# Designing a minibinder for a DnaA C-terminal domain protein

The target is the chromosomal replication initiator DnaA C-terminal domain-containing protein from the Parcubacteria group.

Target sequence: MKRSLTPREVITTVASYFDISIEDVLGKSREKKLAFPRQIIMFLLREELKLSYPNIGDELGGRDHTTAMHAHTKIATNIDNDLKLKQDLEMIKQRLYANSV

Starting binder: MTEDERKDRRFAKVMRPLAIVKLKELRRKFGYSERVEEFLRILEAPGEVSDEDLGEIAMLLSDKMDQDEFDDLGKEVRERLAQ

A model of the two together, with the target as the first chain:
């Protein structure tokens, strides 16, 4: 049976990819090591799951809707000009879809 | 219309007037900017504003405002959405 991705699966996969805890991802810390993974999560929730910005903010620890929109736009505008970002996104997507049954 | 599409439209309706205010404040503070004038034309024109344009406006605001000012904008949007 084919199943859709969930927000939890995206969060878990990205956190694992960057070797950070889900608790830290969902927390309020502004450390740089957490900011980029969060932006990636918000981008993927928008692109892959088509969530609204309000719902994305809710999934990321109750963050503001504007934060989710900013994060999505930042990743979207940089993906074609940043090889490392493109590679990270490709590897993460491969992990997300590897569990298809 | 889906629930997520409805929430995005509410968010855009709330964000739009606040973005206009903030862009006009930037104009008063820093003077003429072709990008600010273009975004004001987009926001003040009739019809819906695209997610892409709102996202680019948010990036401009984030670049020109300090972090606390941008966070306060996000709080105000959230508060208006809760009403």

Every structure and binding outcome here is a computational prediction, not a measurement.

1. What does K7->L/K75->Y do to the starting binder? K7, in its first helix, rests against target P54 and hydrogen-bonds to N55, while K75, in its fourth, grazes target D64. The pair is predicted to be harmful and is dropped. No reliable binding pose emerges; losing the hydrogen bond may matter, but either substitution could be responsible.

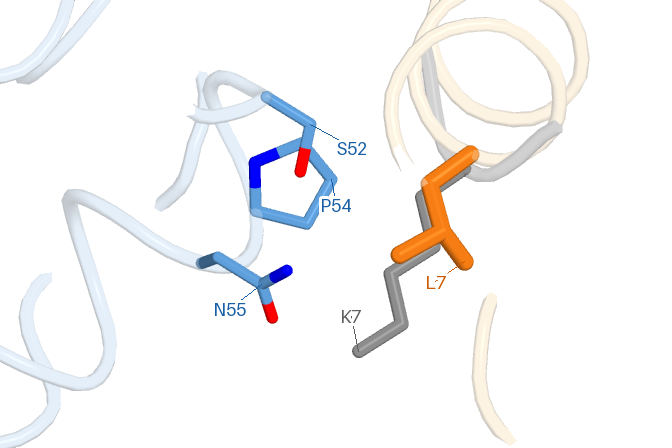
K7->L beside target S52, P54 and N55, with the old side chain gray, the new one orange and target residues blue. Only one of the repeated predictions is pictured each time, with dashes for its possible hydrogen bonds; the text follows the consensus of the predictions, so the two can differ.

2. How does D4->M fare? The binder's D4, in helix 1, contacts target L51 and S52, hydrogen-bonding to N55 and to both the side chain and backbone of S52. Predicted affinity is lower, so D4 stays. The variant's placement is uncertain, probably because methionine cannot recreate that polar network.

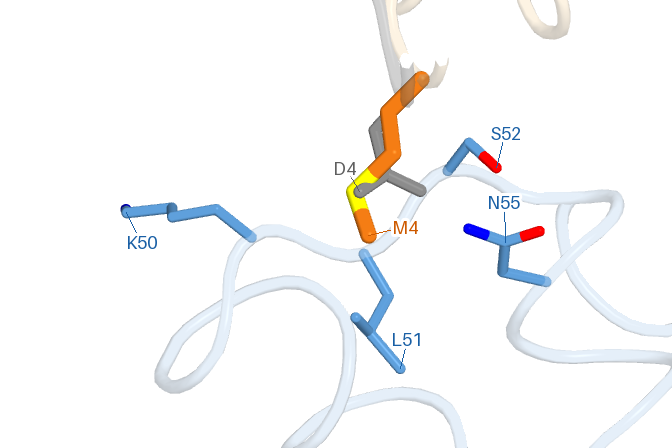
D4->M with target K50, L51, S52 and N55.

3. What happens with D8->L/G55->Q? Binder D8, in helix 1, forms a salt bridge with target R46, touches S52 and hydrogen-bonds to the Y53 backbone. Binder G55, in helix 3, just brushes target M69 and T73. The variant is predicted to bind far more weakly and is discarded. It has no dependable pose. Losing the carboxylate is a plausible cause, though glutamine's bulk could contribute.

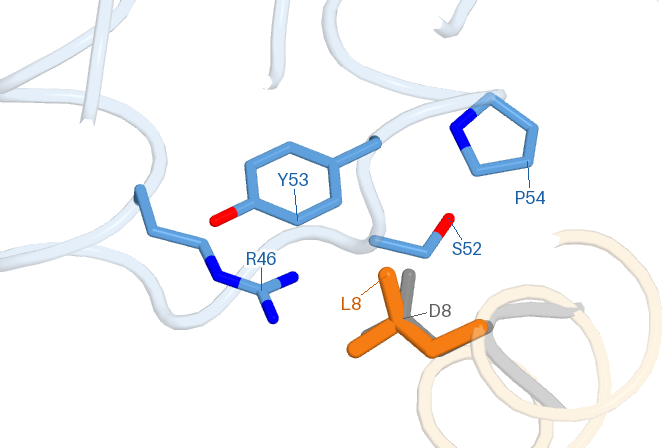
D8->L, overlaid on the earlier design's pose, with target R46, S52, Y53 and P54.

4. What if two charges are reversed, with D8->R/R78->E? Binder D8 pairs with target R46, and binder R78, in helix 4, with target D64. Predicted affinity is much lower, and neither substitution is kept. The complex cannot be modelled with confidence, but both salt bridges would presumably give way to repulsion between like charges.

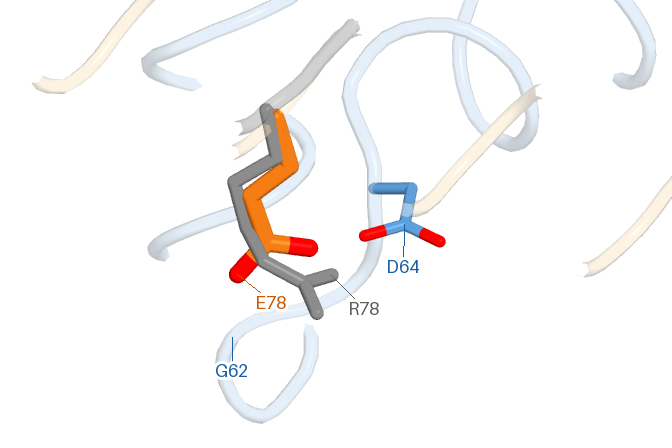
R78->E, overlaid on the earlier design's pose, with target G62 and D64.

5. What comes of F11->E/A58->L? In binder helix 1, F11 lies against target Y53, H65, T66 and M69; in helix 3, A58 only skims target M69 and H70. The combination is predicted to be very harmful and is set aside. No clear pose results. Burying a charge in place of a hydrophobic ring is probably costly, although leucine's part cannot be separated out.

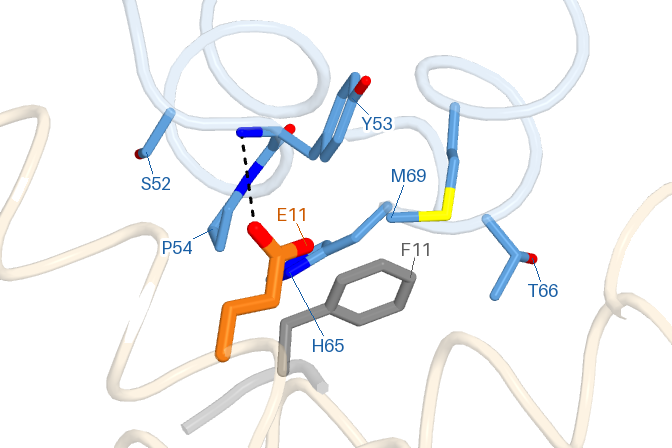
F11->E among target S52, Y53, P54, H65, T66 and M69.

6. How does the binder respond to D8->W alone? A large aromatic replaces the aspartate that engages target R46, S52 and Y53. The modelled interface deteriorates sharply, so D8 remains. With no trustworthy pose to inspect, the likely explanation is loss of the salt bridge and backbone hydrogen bond, perhaps compounded by crowding.

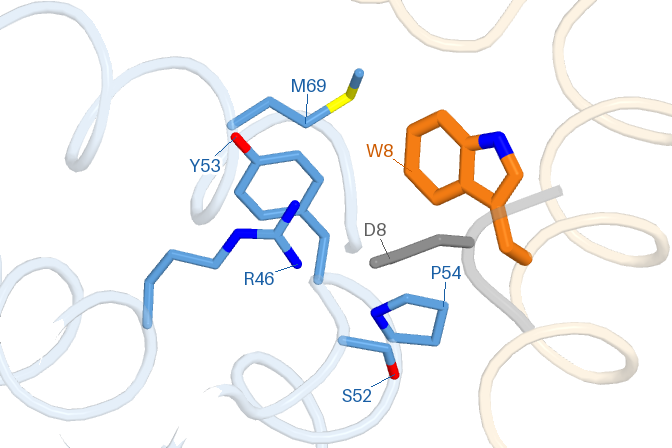
D8->W with target R46, S52, Y53, P54 and M69.

7. What does K7->L do by itself? The binder's lysine touches target P54 and hydrogen-bonds to N55. This variant is predicted to bind more weakly and is not kept. Its pose is unresolved, but leucine's side chain cannot donate a hydrogen bond, which could also account for trial 1.

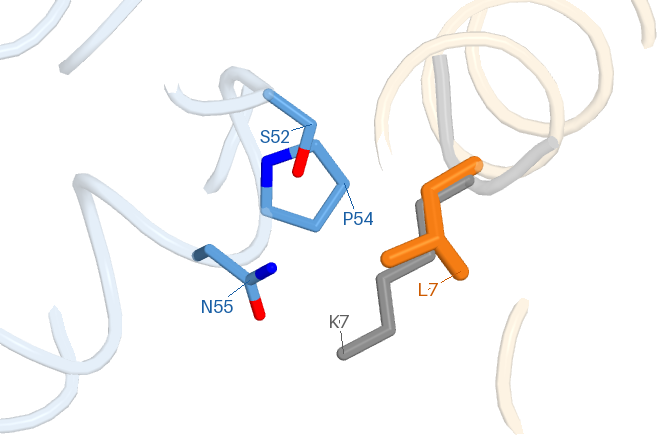
K7->L near target S52, P54 and N55.

8. Where does S62->R/G74->N lead? Binder S62, in helix 3, hydrogen-bonds to target H70, and binder G74, in helix 4, lightly touches target D64 and T66. Predicted affinity is about unchanged, so the starting binder remains the best design so far. The arginine leans on target H70, while the asparagine contacts D64 and hydrogen-bonds to T66. Binder M59 and Q67 gain contacts with target H70 and R30, respectively, but binder F70 leaves H70. Gains and losses may cancel.

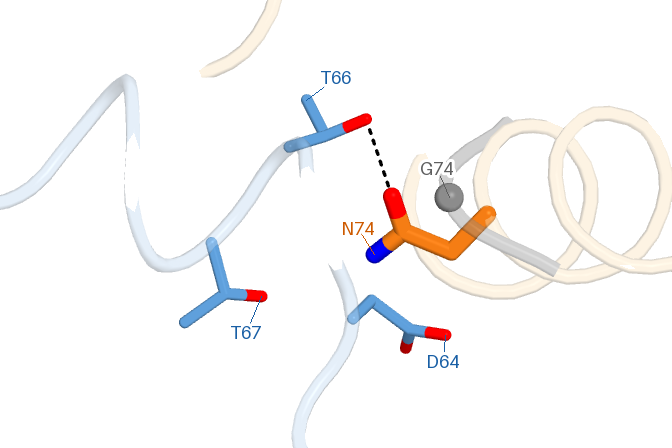
G74->N with target D64, T66 and T67.

9. What is the effect of A58->V? The binder's alanine hardly reaches target M69 and H70. Predicted affinity is much higher, making this the best design so far. Valine sits against both residues, suggesting that its branched hydrophobic side chain fills a gap. Binder M59 and S62 also settle against target H70, and binder Q67 against target R30.

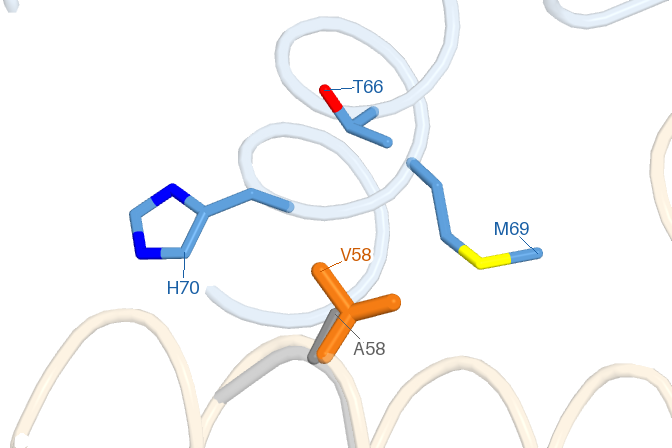
A58->V with target T66, M69 and H70.

10. With V58 in the binder, what does Q67->W do? Q67, in helix 4, rests on target R30. The substitution is predicted to be very harmful and is rejected. Tryptophan still touches R30, but binder D71 now lies near the similarly negative target D64, and binder F70 loses contact with target T66. The bulky ring may shift the helix unfavorably.

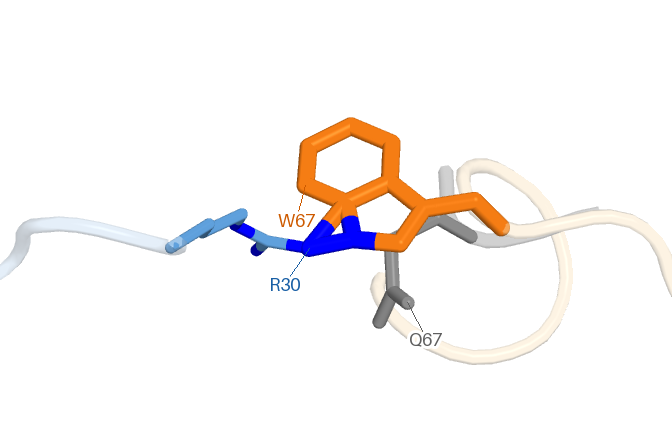
Q67->W beside target R30.

11. How does D8->Y play out in this background? Binder D8 still engages target R46, S52 and the Y53 backbone. The design is predicted to bind much more weakly, and aspartate stays. There is no convincing pose; tyrosine's hydroxyl apparently cannot stand in for a compact, negatively charged group.

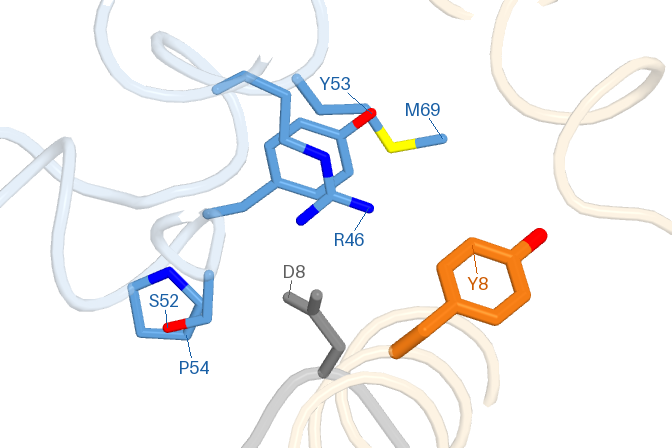
D8->Y with target R46, S52, Y53, P54 and M69.

12. What about combining K7->L/G74->N? Binder K7 meets target P54 and N55, while binder G74 grazes target D64 and T66. The modelled interface deteriorates, and both substitutions are dropped. Asparagine again touches D64 and hydrogen-bonds to T66, while leucine keeps P54 but loses N55. Binder S62 and F70 also lose packing against target H70 and T66, respectively. Given trial 7, leucine is the likelier cause.

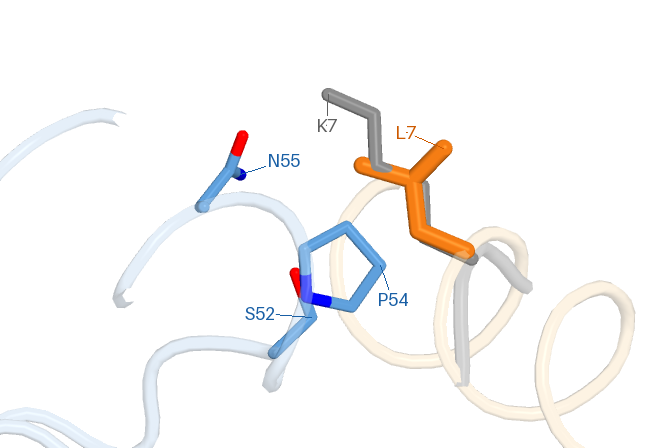
K7->L alongside target S52, P54 and N55.

13. What follows from M59->F? This methionine in binder helix 3 lies across target H70, T73 and K74. Predicted affinity is lower, so M59 is retained. Phenylalanine touches the same residues, and binder K7 gains packing against target N55, so the contacts do not explain the result.

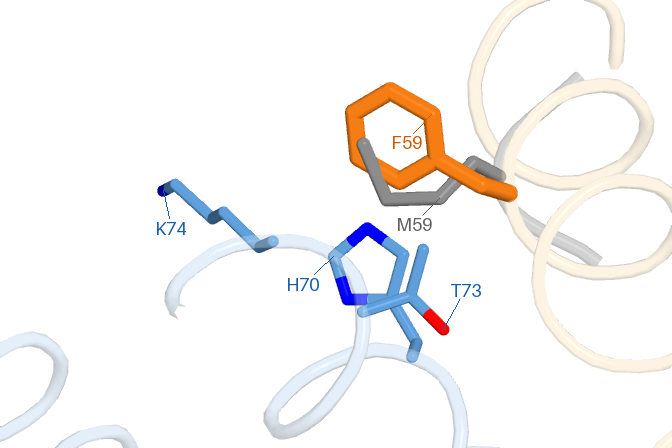
M59->F with target H70, T73 and K74.

14. How does M59->Q/V77->I compare? Binder M59 spans target H70, T73 and K74, while V77, in binder helix 4, only brushes target T66. The pair is predicted to be harmful and is left behind. Glutamine keeps T73 and K74 but loses H70, isoleucine scarcely reaches target H65 and T66, and binder K7 adds packing against target N55. Reduced hydrophobic cover on H70 may be responsible, though neither substitution is tested alone.

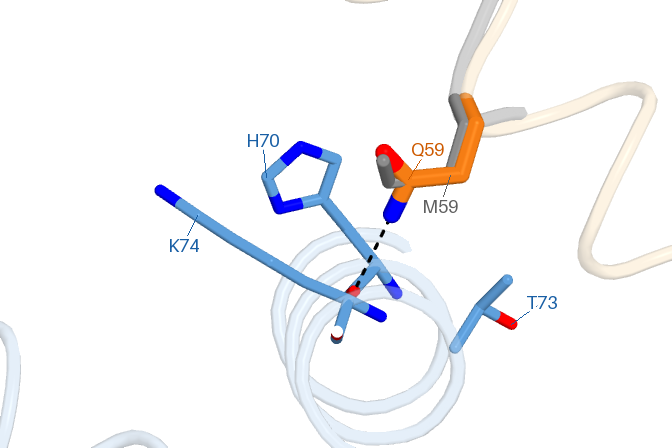
M59->Q with target H70, T73 and K74.

15. What results from V58->I/L81->F? Binder V58 contacts target M69 and H70, and L81, in binder helix 4, contacts target H65. The modelled interface improves, and this becomes the best design so far. Isoleucine keeps valine's partners, while phenylalanine touches target P54 as well as H65. Binder F11 also reaches P54, although binder S62 and F70 lose packing against target H70 and T66. Broader hydrophobic coverage is a plausible reason, but the gain cannot be assigned to either substitution.

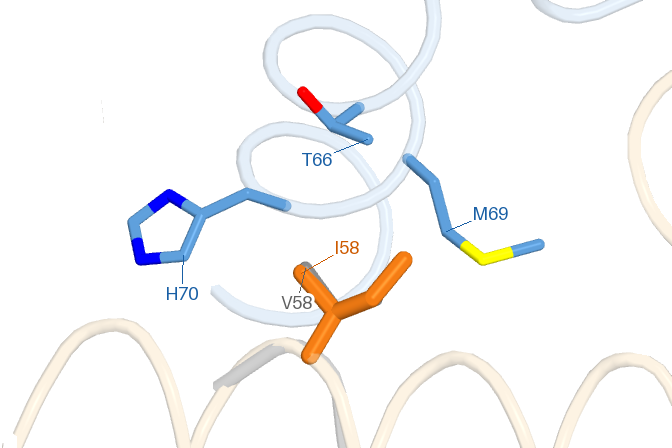
V58->I with target T66, M69 and H70.

16. What does F11->L/R78->K change? Binder F11 now touches target Y53, P54, H65, T66 and M69. Binder R78 forms salt bridges with target D58 and D64, and contacts G62, hydrogen-bonding to its backbone. The variant is predicted to bind more tightly, and both substitutions are kept. Leucine retains Y53, P54 and H65; lysine gives up the salt bridges but keeps the hydrogen bond and lies against D64 and H65. Binder M15 and I58 gain contacts with target M69 and T66, respectively, so the smaller side chains may together let their neighbors settle closer.

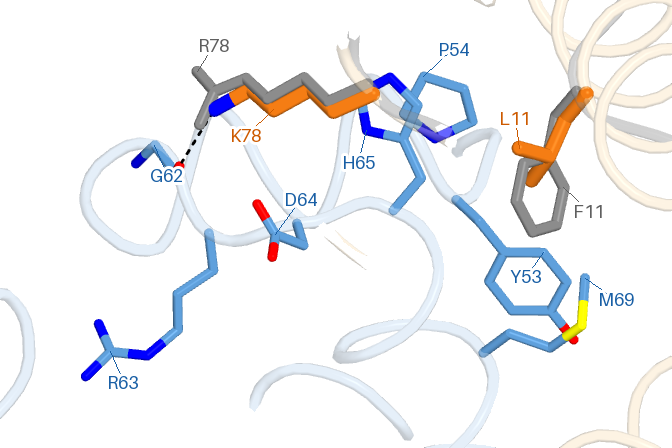
F11->L/R78->K with target Y53, P54, G62, R63, D64, H65 and M69.

The best design overall carries F11->L/A58->I/R78->K/L81->F, with a confidently modelled interface and much higher predicted affinity than the start.

Final binder: MTEDERKDRRLAKVMRPLAIVKLKELRRKFGYSERVEEFLRILEAPGEVSDEDLGEIIMLLSDKMDQDEFDDLGKEVKERFAQ

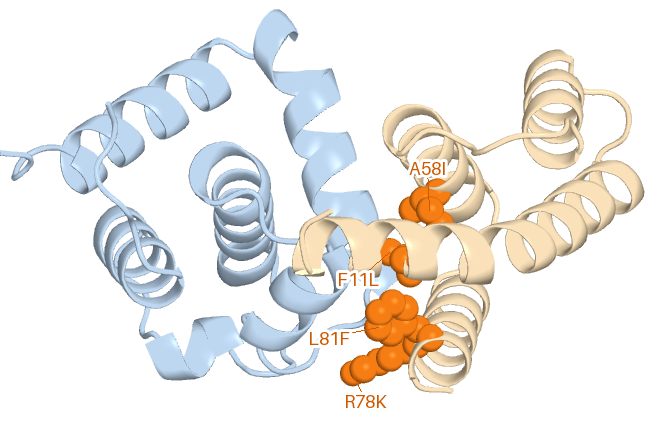
The final complex, with the target pale blue, the binder pale orange and side chains that differ from the start as orange spheres.

The predictions favor a binder with polar anchors in helix 1: D8 for target R46 and the Y53 backbone, D4 for target S52 and N55, and K7 for target P54 and N55. Binder D51 and D71 add salt bridges to target R46 and R30, though neither is varied here.

They also favor well-fitted hydrophobic side chains. The clearest case is binder position 58, where valine or isoleucine covers target M69 and H70, beside a flexible M59 across target H70, T73 and K74. Binder L11 and F81 cover target P54 and H65, with K78 reaching the target's G62 backbone, although each of these is supported only as part of a pair.

In the binder, the predictions argue against replacing D8, trading D4 or K7 for hydrophobic residues, or putting aromatic bulk at 59 or 67. More tentatively, they also disfavor a negative charge at 11 or 78.